# Designing an antibody against an anti-sigma factor antagonist

The target is an anti-sigma factor antagonist from Streptomyces varsoviensis. Its site is a largely helical hydrophobic patch, bordered by charged residues and a loop.

Target sequence: MGGGYHDGYATAPAGDLEYRAGSHLRLRTHATYGFTVAEPLGEIDIATVGEVRPLLDAVTEGPAPTLAVDLRATTFFDCAGLSLLSRLHNRITERGGRLYLVCDQPLTLRMLRIVGMDERLRPAPTLEAALARAS

Starting antibody Fv: VH: EVQLQQSGPELVKPGASVKISCKASGYTSNYTLWNWVKQSPEKSLEWIGEMIPSRGSETYNQNFKAKATLTVDQSSSTAYMQLKSLTSEDSAVYYCAREELILRKHIVFRMDVWGTGTTVTVSS VL: DIQMTQSPASLSASVGATVTITCRTSENVYNYLAWYQQRQGKSPQLLVYAASRLADGVPSRFSGSGSGTQYSLKINSLQSEDVARYYCQHLFNSPQTFGGGTQLEIK

Backbone model:
């Protein structure tokens, strides 16, 4: 995967944007509450993470980025997905930003809890709930 | 090699409480969970709940939420399950089990080590 | 709760036979399925995890298969020491549930 897809990068407008790999929709983004919400779709695993990571990197360029990642449309999430989220969190935090995680899938939540990522990522069932937890 | 040694049999009266211990010979990691399972005299198995010792995080089967309390003493590598308000329907063999999260290409879970079992008999 | 329907409830076969025990789930468990052997008076022991992966030390005559809502445990070349009760279990979500068990005997 080469660097940077052009649509939706860092400066994405307040409208909905879609990013595809061939015929497969991989990521939707939209703006709400003044920041980007990224919705990965389908599987996030070793086969697909290379398509999603550059897009997430693009929307987190610059100082103090704010991003919400909404996993409710993700159908499968494995070790590569955990690494993606960990890397994303570290990237945003090092830049002084904030990451919100939306997830209501029991298996994904169990994985996050067991590996100890739930305290850092603080997943919530809705974006509104995630914002309410942020202090 | 990990072994789980459970406390000995309990004979108790209805309404009493018991606390079952499960001591590990090996130390649990962040990717290991304690589980508790009930085996009825009819040999059915029911999952009671799980505990992540490093996080103090527990999840219960709703059927046991009012019955069981799971705790852990990390310094002694010992998990505990307290059963309260016992009735004859609680007479069973209770097992602890180690569940391991295996982190490779795909995340998998397995209950690879089971305890010795603790027989609880509730007599009238 | 995910219902686990295990069949048969009991099974009798000769040494050397091949036997199959099935586990049907009420919804997809995404291969988060395990098989256990419990000998008389003993604790359960893990045979298979992730639907098809053999646990350490388990003889290769045991194998697991399946996906979605249907899974099987197969024992080739049945041995007398395989007399036990067998259970399936899903580990997909809470609560985890077990099949009703299959008692295997040698005739």
């Amino acid at each position: 995967m080469g660097g940077g897809y052009h649509d939706g990068y860092a400066t994405a407008p307040a409208g909905d944007l879609e990013y595809r790999a061939g015929s497969h929709l991989r990521l939707r983004t939209h703006a709400t509450y003044g920041f980007t919400v990224a919705e990965p779709l389908g599987e996030i695993d070793i086969a697909t993470v290379g398509e999603v990571r550059p897009l997430l990197d693009a929307v987190t360029e610059g100082p103090a980025p704010t991003l919400a990642v909404d996993l409710r449309a993700t159908t499968f999430f494995d070790c590569a997905g955990l690494s993606l989220l960990s890397r994303l969190h570290n990237r945003i935090t090092e830049r002084g930003g904030r990451l919100y995680l939306v997830c209501d899938q029991p298996l994904t939540l169990r994985m996050l809890r067991i590996v100890g990522m739930d305290e850092r990522l603080r997943p919530a069932p809705t974006l509104e709930a995630a914002l309410a937890r942020a202090s | 090699e990990v072994q789980l040694q459970q406390s000995g049999p309990e004979l108790v009266k209805p309404g009493a409480s018991v606390k079952i211990s499960c001591k590990a010979s090996g130390y649990t990691s962040n990717y290991t969970l304690w589980n508790w399972v009930k085996q009825s005299p009819e040999k059915s198995l029911e999952w009671i709940g799980e505990m992540i010792p490093s996080r103090g995080s527990e999840t219960y089967n709703q059927n046991f939420k009012a019955k069981a309390t799971l705790t852990v003493d990390q310094s002694s590598s010992t998990a505990y399950m307290q059963l309260k308000s016992l009735t004859s329907e609680d007479s069973a063999v209770y097992y602890c089990a180690r569940e391991e999260l295996i982190l490779r290409k795909h995340i998998v879970f397995r209950m690879d080590v089971w305890g010795t079992g603790t027989t609880v008999t509730v007599s009238s | 709760d995910i219902q686990m329907t295990q069949s048969p409830a009991s099974l009798s076969a000769s040494v050397g036979a091949t036997v199959t025990i099935t586990c049907r789930t009420s919804e997809n468990v995404y291969n988060y399925l395990a098989w256990y052997q419990q000998r008389q008076g003993k604790s359960p022991q893990l045979l298979v995890y992730a639907a098809s992966r053999l646990a350490d030390g388990v003889p290769s005559r045991f194998s697991g298969s399946g996906s979605g809502t249907q899974y099987s445990l197969k024992i080739n070349s049945l041995q007398s020491e395989d007399v036990a009760r067998y259970y399936c279990q899903h580990l997909f979500n809470s609560p985890q549930t077990f099949g009703g068990g299959t008692q295997l005997e040698i005739k």

H: and L: mark the binder's heavy and light chains, and unprefixed residues belong to the target. Numbering runs sequentially along each chain. Every structure and binding change here is computed, not measured.

At the start, H:Y31, H:L33, H:I52, H:L101 and H:F109 gather around I114, while H:E50 and H:E99 form salt bridges with R110. Each candidate makes swaps in the parent sequence, the best design so far.

## Candidate 1

Would the binder bind better or worse after H:R55L, H:K105Q, H:I107L and L:Y32L?

Result: Far worse, by prediction, with no reliable bound structure. Leucine cannot make the salt bridges that H:R55 forms with D118 and E119, a plausible cost, though no swap is tested alone. The parent sequence stays.

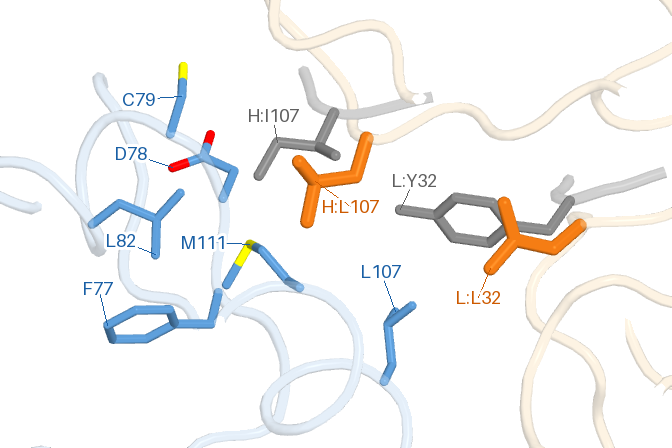
H:I107L and L:Y32L near F77, C79, L107 and M111, with old side chains gray, new ones orange and target residues blue. The close-ups each come from a single predicted structure, whose polar contacts are dashed; the text follows the consensus of the predictions, so the two can differ.

## Candidate 2

Which direction does affinity move with H:L33V, H:R55K and L:Y32K?

Result: Upward, the model predicts, and this becomes the parent sequence. H:V33 still rests against I114, and L:K32 against target L107. H:K55 keeps the salt bridges to D118 and E119 but loses arginine's hydrogen bond to the R113 backbone. Meanwhile H:S54 bonds to the I114 backbone and H:F109 reaches target L107, so the gain may come from neighbors settling.

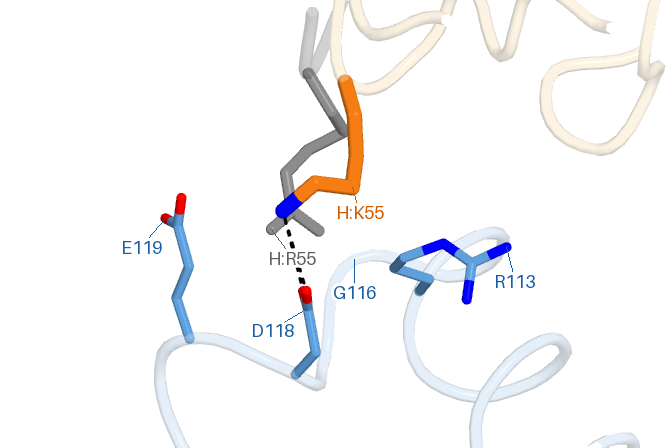
H:R55K beside R113, D118 and E119.

## Candidate 3

Any binding penalty from H:F109L, L:F92N and L:N93S?

Result: Yes, a large predicted penalty, and the swaps are dropped. In the parent sequence, H:F109 lies against target L107, R110 and I114, and L:F92 against P106 and L107. The new complex is too uncertain to read, but removing these rings probably strips away hydrophobic packing.

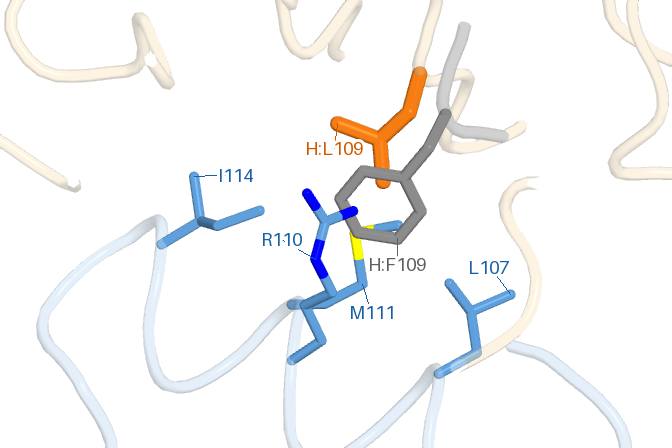
H:F109L among target L107, R110, M111 and I114.

## Candidate 4

Would binding be better or worse after H:H106Y, H:I107L and L:F92L?

Result: Much worse, as computed, so the parent sequence holds. The original residues touch F76 (H:H106), F77 and M111 (H:I107), and target P106 and L107 (L:F92). The swaps look mild, and without a dependable pose the contacts cannot say which hurts.

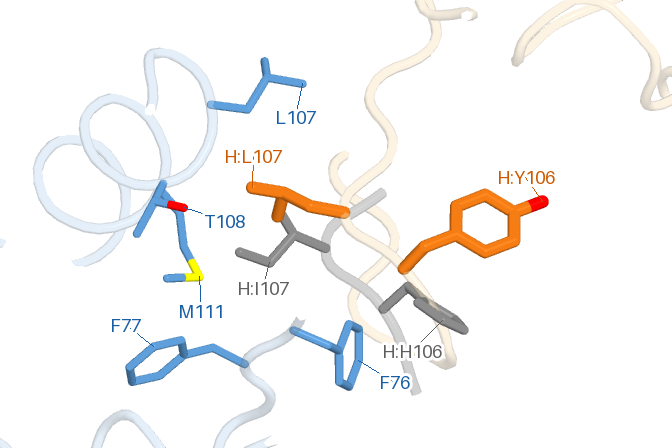
H:I107L and H:H106Y near F76, F77 and M111.

## Candidate 5

Which way does affinity move with H:Y31L and H:I107L?

Result: Nowhere much; predicted affinity stays put, as does the parent sequence. H:L31 only grazes I114 and V115, where tyrosine packs, and H:L107 keeps M111 but loses F77. Since this pair is tolerated, H:I107L alone seems unlikely to explain the earlier large losses.

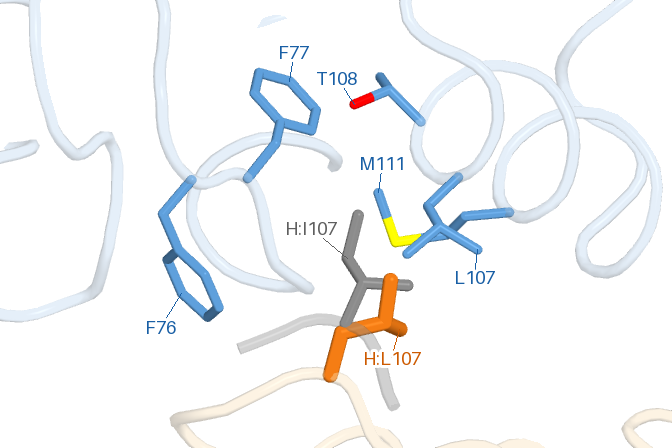
H:I107L beside target F77, L107 and M111.

## Candidate 6

Any binding penalty from H:I52R, H:E99D, H:L103F and L:F92D?

Result: Yes, a heavy one in the model, with no settled pose, and nothing is kept. Charges replace hydrophobic side chains where H:I52 meets I114 and L:F92 meets target P106 and L107, while the acid pairing with R110 gets shorter. Burying charge or stretching that salt bridge could each be costly.

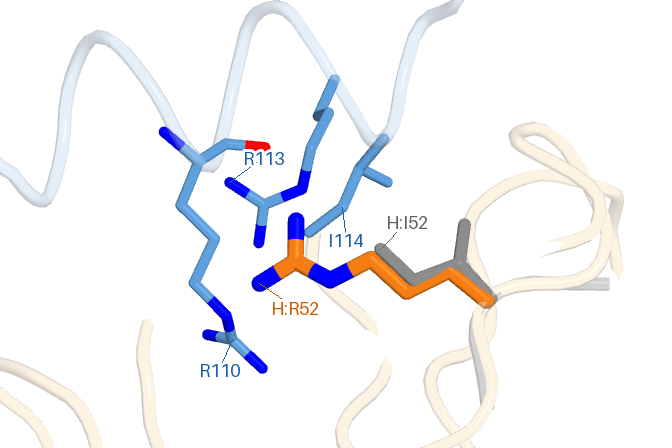
H:I52R laid onto the earlier pose, near R110, R113 and I114.

## Candidate 7

Would the binder do better or worse with H:S57D, H:K105N, H:H106P and L:S94L?

Result: Better, by prediction, and all four swaps enter the parent sequence. Neither serine has a steady target contact, whereas H:D57 forms a salt bridge with R113 and L:L94 leans on R110. H:N105 brushes D78, H:P106 gives up F76, and H:S54 loses its hydrogen bond. The arginine contacts plausibly outweigh the losses: arginine offers both a charged tip for an acid and a hydrocarbon stem for packing.

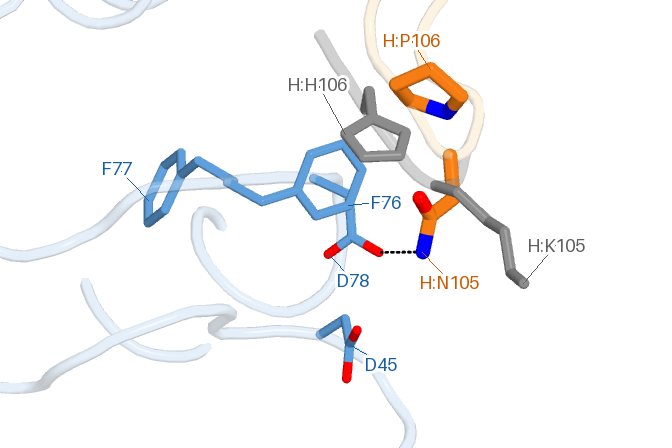
H:K105N and H:H106P near D45, F76, F77 and D78.

## Candidate 8

Which direction does affinity take with H:S54I and H:L101I?

Result: Downward, as modelled, so neither is kept. H:I101 contacts I114 just as leucine does, H:I54 merely skims R113 through G116, and H:I107 loses F77. Isoleucine's branching near the backbone may disturb the fit while adding little.

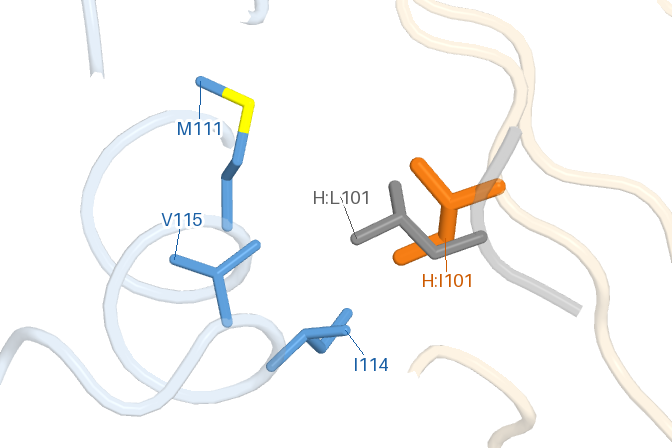
H:L101I beside M111, I114 and V115.

## Candidate 9

Is there a binding penalty from H:I52D, H:L103W and H:P106F?

Result: Yes, a severe computed penalty, and the parent sequence stands. No trustworthy complex emerges. Aspartate may forfeit the packing of H:I52 against R113 and I114, and tryptophan may be too bulky where H:L103 meets V115.

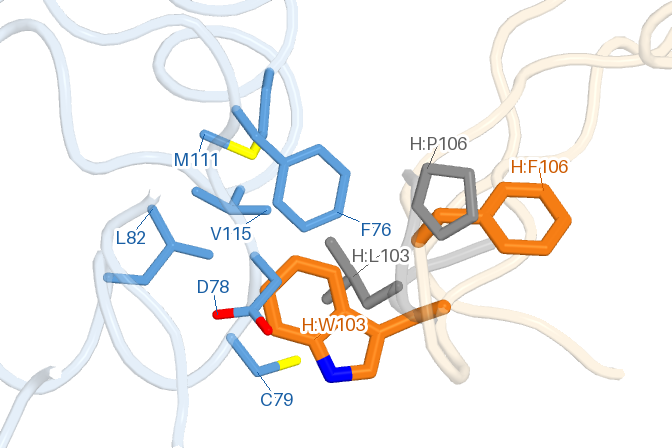
H:L103W and H:P106F laid onto the earlier pose, near F76, C79, M111 and V115.

## Candidate 10

Would the binder bind better or worse after H:L101F and L:L91V?

Result: Worse, the prediction suggests, and both are discarded. H:F101 extends beyond leucine's I114 contact to M111 and V115, while L:V91 hardly reaches target L107. Despite other gains, H:I107 loses D78, L:F92 loses target L107 and L:L94 loses R110. Broader packing in one place may unseat the binder elsewhere.

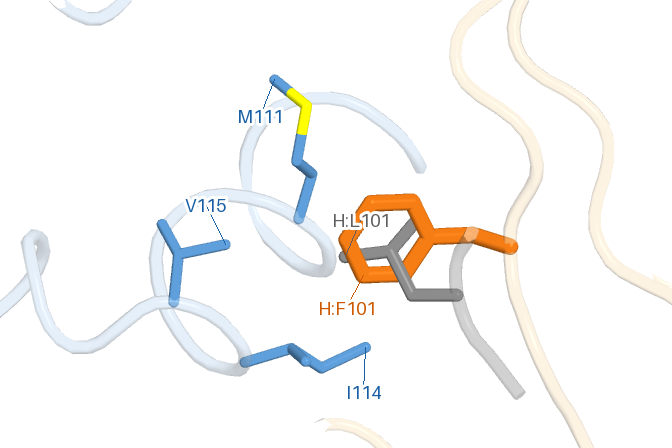
H:L101F with M111, I114 and V115.

## Candidate 11

Where does affinity go with H:Y31V and H:I52P?

Result: Sharply downward in the model, which cannot place the binder with confidence; the parent sequence remains. Both original residues press on I114. Candidate 5 tolerates losing the tyrosine, so suspicion leans toward proline reshaping the backbone, although valine could also be too short.

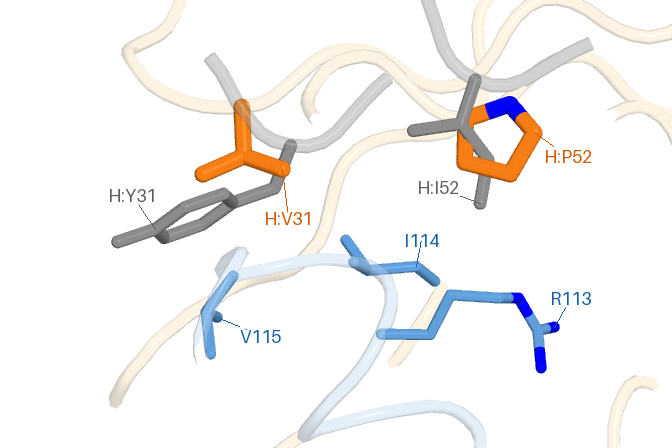
H:I52P and H:Y31V near R113, I114 and V115.

## Candidate 12

Any binding penalty from H:P106I, H:I107V, L:L94W and L:Q96W?

Result: Yes, a predicted penalty, so none carries forward. The tryptophans settle against R110, and L:W94 also covers target P106 and L107. However, R113 loses its salt bridge with H:E50 and its packing with H:I52, and H:V107 trades F77 for C79. Bulk around R110 perhaps disrupts the hold on R113.

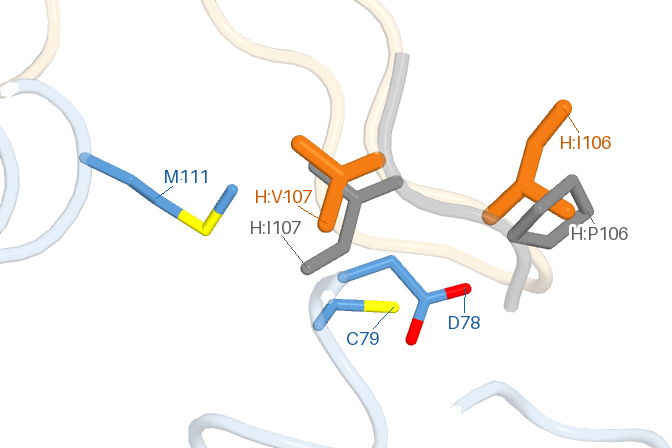
H:I107V and H:P106I near D78, C79 and M111, with the old binder laid onto the new pose.

## Candidate 13

Would binding be better or worse after H:R104G and L:K32F?

Result: Better, as computed, giving a new parent sequence. H:R104 has no steady target contact, but H:G104 makes a backbone-to-backbone hydrogen bond with C79. L:F32 keeps target L107 and adds F77, which L:Y30 now contacts too. Glycine's flexibility may let the loops meet, and aromatic rings suit F77; either swap could supply the gain.

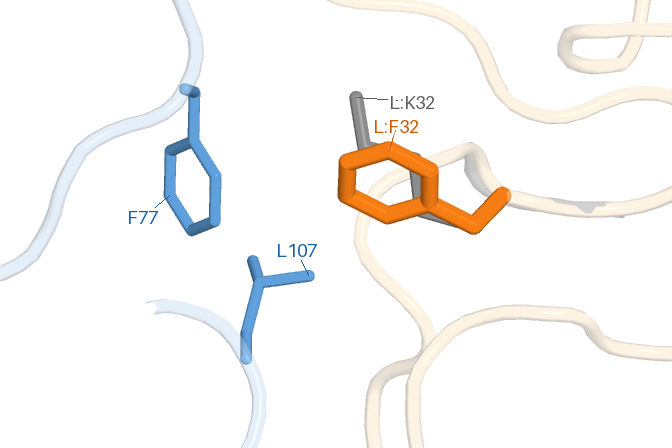
L:K32F beside target F77 and L107, with the old binder laid onto the new pose.

## Candidate 14

Which direction does affinity move with H:E99R, H:L103T, H:N105A and H:I107E?

Result: Steeply downward, by prediction, with no convincing pose, and the swaps are set aside. H:E99R turns a salt bridge with R110 into likely repulsion. H:I107E puts a charge where isoleucine nestles against F77, D78, C79 and M111, probably a poor match for hydrophobic and acidic neighbors.

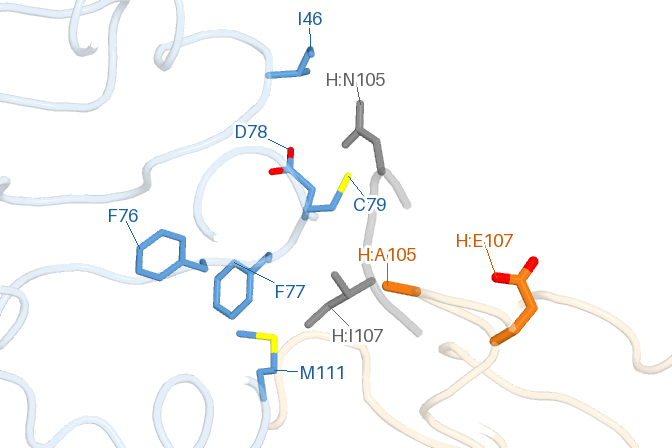
H:I107E and H:N105A laid onto the earlier pose, near I46, F77, D78 and M111.

## Candidate 15

Any binding penalty from H:V33A, H:K55R, H:I107V and L:Y30G?

Result: Yes, a large one is predicted, and the parent sequence is unchanged. H:R55 keeps the salt bridges to D118 and E119, but H:A33 loses I114, and H:V107 and L:G30 lose F77. The backbone hydrogen bonds to F77 and C79 also vanish. Trimming several side chains seems to cost more than H:L103 recovers by shifting onto C79, L82 and M111.

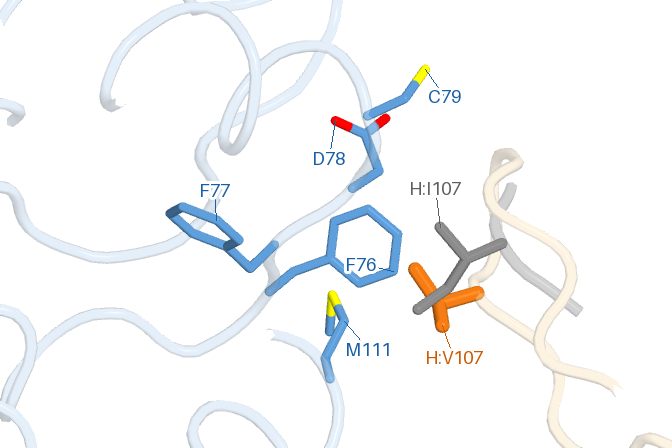
H:I107V among F77, D78, C79 and M111.

## Candidate 16

Would the binder bind better or worse after H:T59I, L:F92L and L:L94F?

Result: Far worse, according to the model, so the parent sequence stays. Locally little looks amiss: H:I59 gains packing against R113, L:L92 retains target L107, and L:F94 retains R110. Elsewhere, the backbone hydrogen bonds to C79 and F77 disappear and L:Y30 leaves F77, suggesting that the grip on this loop is sensitive to distant swaps.

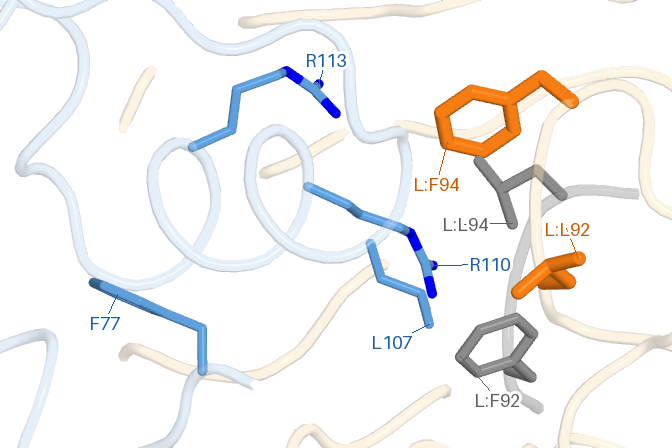
L:F92L and L:L94F near target F77, L107, R110 and R113.

## What the target wants

The best design is candidate 13, which also carries the swaps of candidates 2 and 7, with L:K32 replaced by phenylalanine. It is predicted to bind far better than the start, through a confidently modelled interface.

Final sequence: VH: EVQLQQSGPELVKPGASVKISCKASGYTSNYTVWNWVKQSPEKSLEWIGEMIPSKGDETYNQNFKAKATLTVDQSSSTAYMQLKSLTSEDSAVYYCAREELILGNPIVFRMDVWGTGTTVTVSS VL: DIQMTQSPASLSASVGATVTITCRTSENVYNFLAWYQQRQGKSPQLLVYAASRLADGVPSRFSGSGSGTQYSLKINSLQSEDVARYYCQHLFNLPQTFGGGTQLEIK

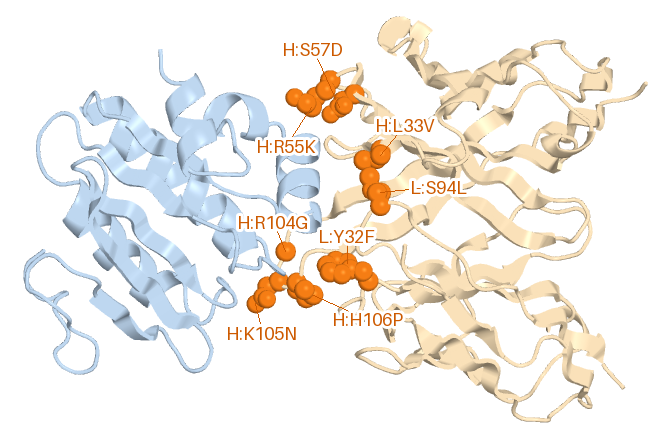
The final complex, with the target pale blue, the binder pale orange and side chains that differ from the start as orange spheres.

Because swaps always come in groups, preferences at single positions are inferences. The predictions favor hydrophobic cover for I114 and V115 from H:Y31, H:V33, H:I52, H:L101 and H:L103, and aromatic rings around target L107 and F77 from H:F109, L:F92, L:F32 and L:Y30.

At the rim they favor complementary charge: acids at H:E50, H:D57 and H:E99 for R110 and R113, and a base at H:K55 for D118 and E119, with L:L94 lying against R110. Along the target loop, they favor backbone hydrogen bonds from flexible H:G104 to C79 and from hydrophobic H:I107 to F77, with H:N105 beside I46 and D78.

Every candidate that replaces H:I52, H:E99, H:F109 or L:F92 is predicted to bind far worse. The predictions also discourage charges on the hydrophobic patch, shrinking several packing residues at once, and added bulk that wins local contact at the expense of the arginines or the loop.